Designing a minibinder against a DUF4394 protein

The target is a DUF4394 domain-containing protein from Planctomycetia, possibly just one domain of it.

Target sequence: MATLTVQTSTFAGLNHTSAAASTADNFANDGRTFLLFTNANASARTLTIAANATSRPGFGSIATPATVVTLPGSATNGGLAVVGPFPTERFNDITTGRVSYTLDVATGMTVAAVKLASYL

The site combines nonpolar strand residues, including the target's Phe34, Leu36, Val82 and Leu116, with loops bearing its Phe11, His16, Asn77, Pro85 and Pro87. The 73-residue binder meets it mainly through two helices.

Starting binder: SKKEMVQQIREFFKEVRVLMKHVVKKNGGKHKANIKQQFKQNMKQYVKEEYPDFSDDEFEELFELIFSADDDQ

Modelled complex:
Amino acid sequence: MATLTVQTSTFAGLNHTSAAASTADNFANDGRTFLLFTNANASARTLTIAANATSRPGFGSIATPATVVTLPGSATNGGLAVVGPFPTERFNDITTGRVSYTLDVATGMTVAAVKLASYL
Amino acid sequence: SKKEMVQQIREFFKEVRVLMKHVVKKNGGKHKANIKQQFKQNMKQYVKEEYPDFSDDEFEELFELIFSADDDQ
Repeated sequence: MATLTVQTSTFAGLNHTSAAASTADNFANDGRTFLLFTNANASARTLTIAANATSRPGFGSIATPATVVTLPGSATNGGLAVVGPFPTERFNDITTGRVSYTLDVATGMTVAAVKLASYL
Repeated sequence: SKKEMVQQIREFFKEVRVLMKHVVKKNGGKHKANIKQQFKQNMKQYVKEEYPDFSDDEFEELFELIFSADDDQ
């Protein structure tokens, strides 16, 4: 399990740095953070993003399913996948403010977590 | 207010456009149409969840307004 460094995109741009993914990673999420995956494998991989399955006011207990994303193989768009952003109510662990995901196979996968700058 | 919501969404789109241009550049300029479509679908889902009063028609119009400028160059 690794904690990803969240890099910031500004109007001046960002030359982001990708790192090797692990089968279980997490990142701090402000609600405006993206994951950028590159899959160097010929075969697709499955990304599963944990959801915060909590009761919501006025709705009783609600099971929120995990988000399952297919990350295409390298022949499709060079293996690049854009995932996110992640609404905090749906995805954040309420205690840590982090989002967790798993990959079925991490070999050949790289990832960058990038958030949008706030100018407010 | 509706004006404040639309302005927040407009700023979000402009910030995402900057990120998208950077991702396209880092990918050697390749697959721009697919990268743009991936961002568009992700933004649409996000806006539906975070701004339920912003319609699909308003989304499409604003997206084309902000993102088509990059396609002209």

All structures here are modelled, and every outcome comes from comparing predictions, with nothing measured. Each trial mutates the incumbent, the best design so far. Residues belong to the binder unless assigned to the target.

Problem. With leucine in place of Val18 and histidine in place of Ile35, is the variant a poorer binder than the starting design?

Solution. Yes, it is predicted to be much poorer. Leu18 on the first helix still touches target Phe11, and His35 on the second still touches target Leu80, but Leu19 loses two contacts and His31 its hydrogen bond. Polar histidine may suit a leucine neighbour badly, though either mutation could be responsible.

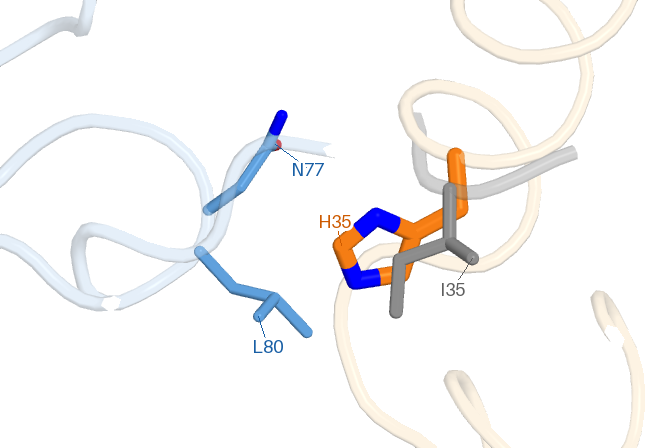
Histidine in place of Ile35 near target Asn77 and Leu80, with the old side chain gray, the new one orange and target residues blue. These views use one predicted model apiece and draw its polar contacts as dashes; a bond that most other predictions lack is treated as absent in the text.

Problem. Indicate whether tyrosine in place of Phe12, with alanine in place of Glu15, raises, lowers or preserves binding.

Solution. The pair lowers predicted binding. Both first-helix positions still reach target Leu116, but Tyr12 loses target Pro85, and alanine cannot keep the salt bridge to target Arg32. Tyr46 and Glu50 also lose contacts, so the disturbance appears to spread to the second helix.

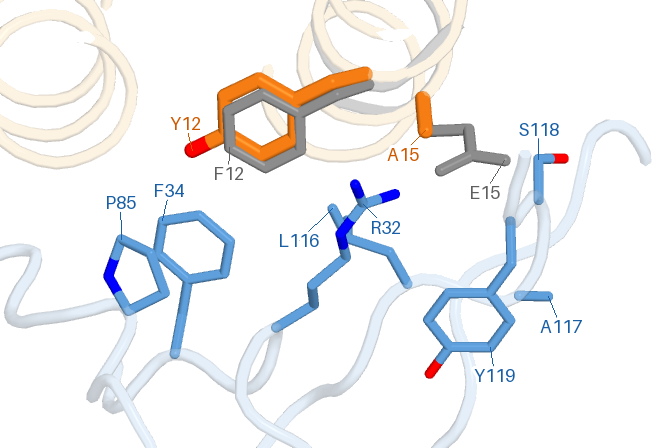
Tyrosine in place of Phe12 and alanine in place of Glu15, near target Arg32, Pro85 and Leu116.

Problem. True or false: tyrosines in place of Asn42 and Glu49 weaken binding.

Solution. True, the variant is predicted to be weaker. Tyr42 adds contacts with target Phe34 and Pro85 but gives up asparagine's hydrogen bonds to the backbone of target Val82 and Gly84. Tyr49 forfeits a salt bridge to target Arg90. Phe12, Val16 and Leu19 each lose a contact, suggesting that added bulk on the second helix unsettles the first.

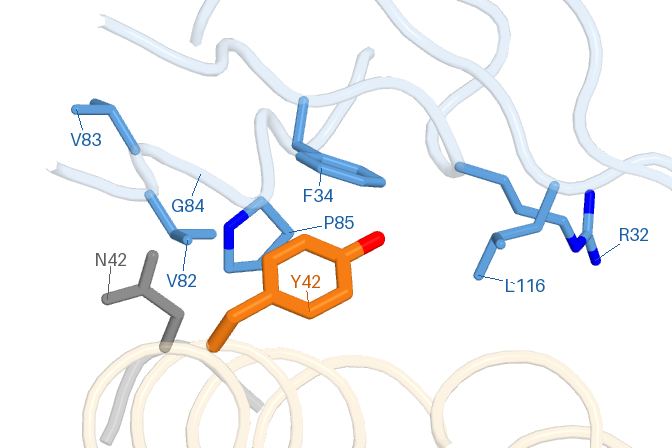
Tyrosine in place of Asn42, near target Phe34, Val82, Gly84 and Pro85.

Problem. Do tyrosine in place of Phe12, phenylalanine in place of Ile35 and arginine in place of Phe39 improve recognition of the target?

Solution. No, predicted recognition worsens greatly, and the binder cannot be placed reliably. Phe39, on the second helix, normally rests against target Phe34 and Val82. Burying a charge there is plausibly costly, but the three mutations cannot be separated.

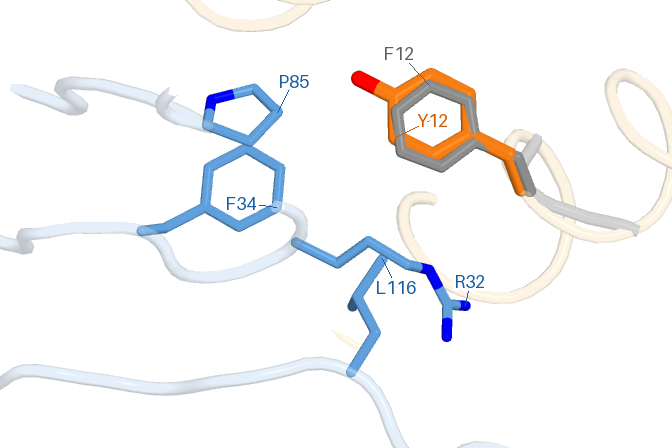
Tyrosine in place of Phe12, overlaid on the incumbent's pose, near target Phe34, Pro85 and Leu116.

Problem. Is a variant with lysine in place of Val18 and threonine in place of Phe39 a poorer binder than the incumbent?

Solution. Yes, far poorer in the prediction, again with an uncertain position on the target. Lysine puts a charge where valine met target Phe11, and small, polar threonine probably cannot fill the space the ring occupied against target Phe34 and Val82.

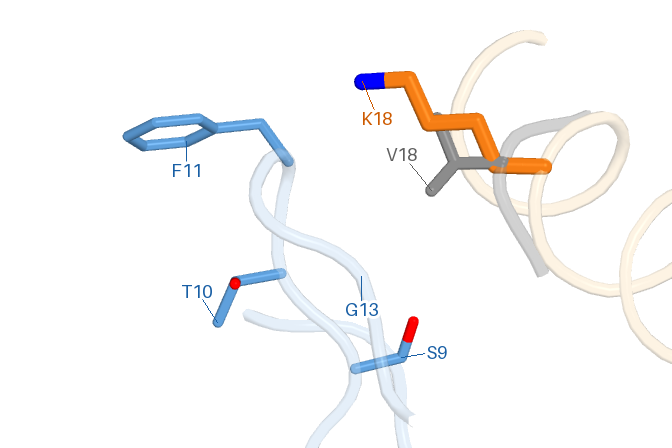
Lysine in place of Val18, near target Phe11 and Gly13.

Problem. Indicate what happens to binding with aspartate in place of Glu15, alanine in place of Val23 and leucine in place of Tyr46.

Solution. Predicted binding falls steeply, and no dependable arrangement emerges. All three side chains shrink, which may withdraw support at several points: Glu15 pairs with target Arg32, Val23 touches target Leu36, and Tyr46 lies against target Pro85 and Pro87 while hydrogen bonding to the backbone of target Gly31.

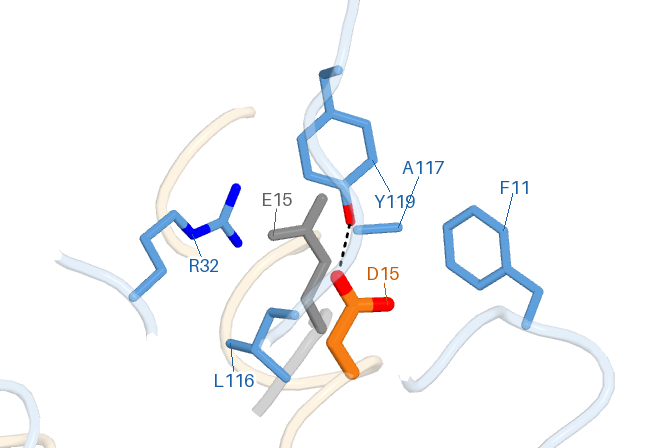
Aspartate in place of Glu15, near target Arg32 and Leu116.

Problem. True or false: glutamate in place of Gln8, with asparagine in place of His22, makes a weaker binder.

Solution. False, it is predicted to be stronger, and it becomes the incumbent with both first-helix mutations. Position 8 has no lasting target contact in either form. His22 hydrogen bonds to the backbone of target Leu14 and His16, whereas Asn22 only grazes target Gly13 and Leu14. These contacts do not explain the gain.

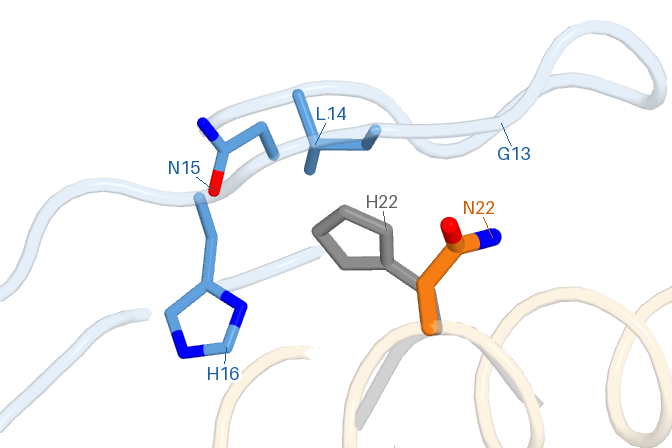
Asparagine in place of His22, beside target Gly13, Leu14, Asn15 and His16.

Problem. Do tryptophans in place of Val23 and Glu49 confer improved recognition?

Solution. No, predicted recognition is about the same, so the incumbent stays. Trp23 extends beyond target Leu36 to the target's His16, Leu80, Ala81 and Val82. Trp49 trades the salt bridge with target Arg90 for broad packing and a backbone hydrogen bond to target Arg56. Both positions seem to have room, but more contact need not bring improvement.

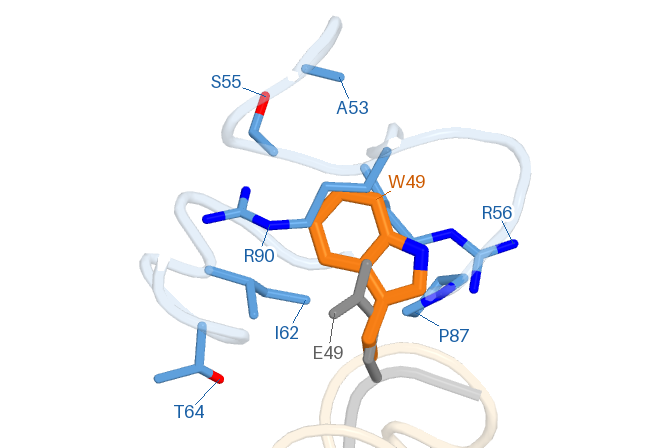
Tryptophan in place of Glu49, near target Arg56, Thr64, Pro87 and Arg90.

Problem. With tyrosines in place of Glu11 and Val16, and arginine in place of Asn34, is the variant a poorer binder?

Solution. Yes, it is expected to be much poorer. Tyr11 finds no stable partner, and Arg34 loses asparagine's hydrogen bond to target Asn77. Tyr16 touches target Phe34 and Leu116, while Phe39 loses target Phe34. The larger residue at 16 may crowd the centre of the interface.

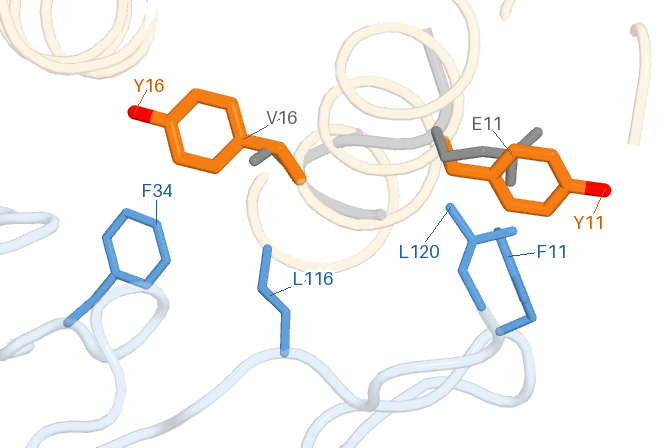
Tyrosines in place of Glu11 and Val16, near target Phe11, Phe34 and Leu116.

Problem. Indicate whether phenylalanine in place of Leu19, glutamate in place of Gln38 and isoleucine in place of Phe39 raise, lower or preserve binding.

Solution. Together they lower predicted binding. Phe19 reaches further, adding target Ser9, Leu36 and Val82, but Ile39 loses target Phe34. Glu38 keeps a hydrogen bond to the backbone of target Val82 and drops the one to target Leu80, perhaps because a carboxylate lacks glutamine's hydrogen donor.

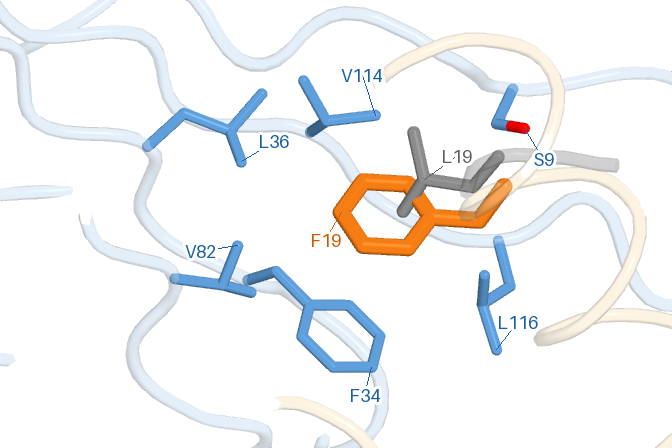
Phenylalanine in place of Leu19, among target Phe34, Leu36, Val82 and Leu116.

Problem. True or false: phenylalanine in place of Lys14, glutamate in place of Val18 and arginine in place of Lys26 weaken binding.

Solution. False, predicted binding hardly moves, and the incumbent stays. Phe14 only brushes target Phe11, which lysine packed against, while Glu18 maintains its contact there. Arg26, long and positive like lysine, preserves the hydrogen bonds to target Asn15 and the backbone of target His16. Since position 18 accepts glutamate, its earlier losses may owe more to the accompanying mutations.

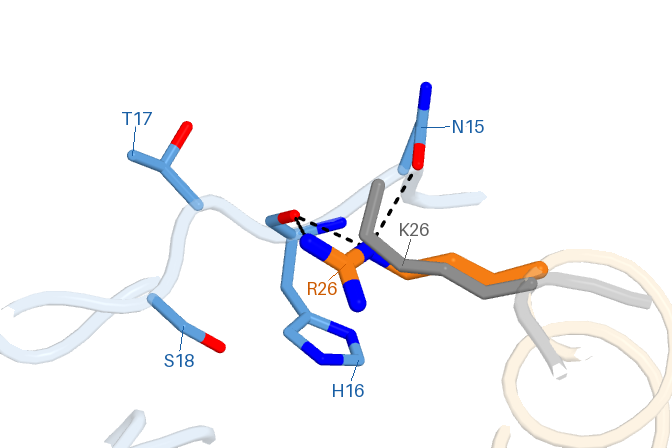
Arginine in place of Lys26, beside target Asn15 and His16.

Problem. Do valine in place of Phe39 and lysine in place of Glu49 improve recognition?

Solution. No, recognition is predicted to be far worse. Val39 keeps target Val82 but no longer reaches target Phe34, and Gln38 stops packing against target Val82. Lys49 has no settled contact, possibly because target Arg90 repels it. Either the lost ring or the reversed charge could matter.

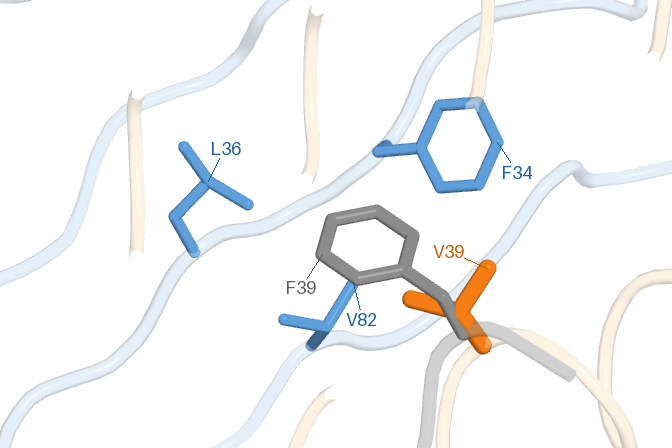
Valine in place of Phe39, near target Phe34, Leu36 and Val82.

Problem. Is a variant with glutamine in place of Glu15 and methionine in place of Phe54 a poorer binder?

Solution. No, it is predicted to be equivalent, and the incumbent stays. Gln15 exchanges the salt bridge to target Arg32 for a hydrogen bond to the backbone of target Ala117 and contact with target Tyr119. Loop position 54 makes no persistent target contact either way. The salt bridge thus appears replaceable.

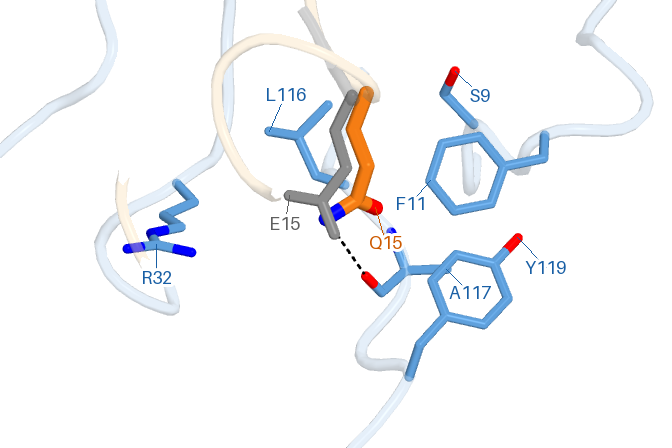
Glutamine in place of Glu15, near target Arg32, Ala117 and Tyr119.

Problem. Indicate the effect on binding of alanine in place of Lys14, asparagine in place of Lys26 and valine in place of Phe39.

Solution. Predicted binding drops sharply. Ala14 scarcely reaches target Phe11, and the shorter Asn26 retains target His16 but loses target Asn15. Val39 leaves target Phe34 and only skims target Val82. The ring at 39 looks important, although it is never changed alone.

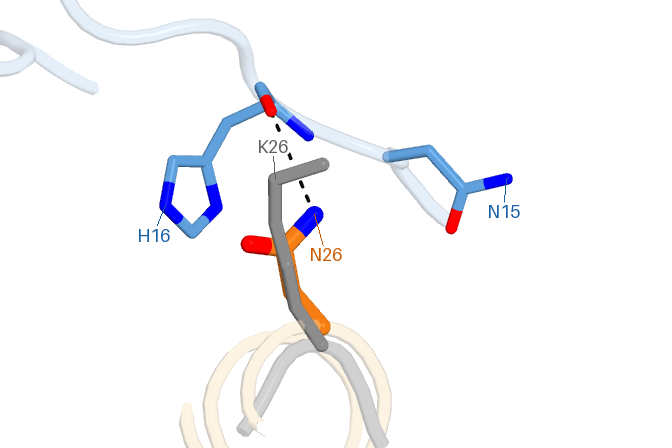
Asparagine in place of Lys26, beside target Asn15 and His16.

Problem. True or false: glutamine in place of Glu15, isoleucine in place of Glu50 and glycine in place of Asp53 make a weaker binder.

Solution. False, predicted binding strengthens, and all three mutations pass into the new incumbent. Gln15 again engages target Ala117 and Tyr119, Ile50 touches target Pro87 as glutamate did, and Tyr46 gains packing against target Gly31. Loop position 53 still has no regular target contact. Removing three negative charges might help, but no single mutation can claim the credit.

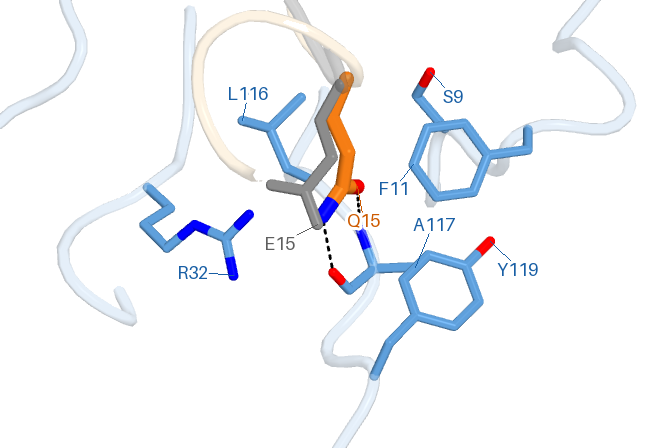
Glutamine in place of Glu15, with target Phe11, Leu116, Ala117 and Tyr119.

Problem. Do tyrosine in place of His31 and glutamate in place of Ile50 confer improved recognition?

Solution. No, predicted recognition is essentially unchanged, and the incumbent stays. In the loop between the helices, Tyr31 swaps a hydrogen bond to target Asn77 for packing against target Asn77 and Gly78. The restored Glu50 still meets target Pro87, so isoleucine seems dispensable unless tyrosine compensates.

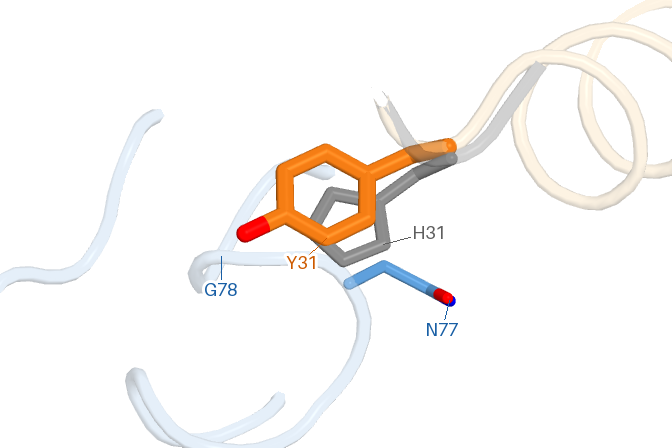
Tyrosine in place of His31, beside target Asn77 and Gly78.

The best design overall carries Glu8, Gln15, Asn22, Ile50 and Gly53. It is predicted to bind far better than the starting design, with a confidently modelled interface.

Final binder: SKKEMVQEIREFFKQVRVLMKNVVKKNGGKHKANIKQQFKQNMKQYVKEIYPGFSDDEFEELFELIFSADDDQ

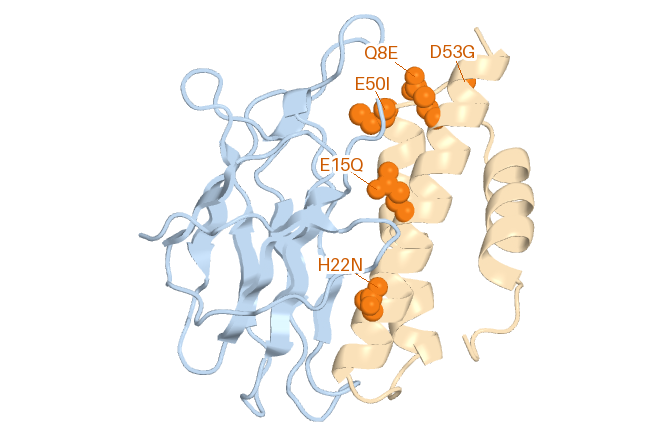
The final complex, with the target pale blue, the binder pale orange and side chains that differ from the start as orange spheres.

What does this target want? Allowing that mutations always come in groups, the predictions favor a nonpolar centre: above all Phe39 against target Phe34 and Val82, supported by Phe12, Val16, Leu19 and Ile35. Around it they favor side chains that hydrogen bond to the target's backbone, namely Gln15, Gln38, Asn42, Tyr46 and a long, positive residue at 26, along with Asn34 facing target Asn77.

Positions 18, 23, 31 and 50 appear more forgiving, and 49 accepts glutamate or tryptophan. The predictions argue against smaller or charged residues at 39 and, less firmly, against tyrosine at 12, 16 or 42, histidine at 35 and lysine near target Arg90.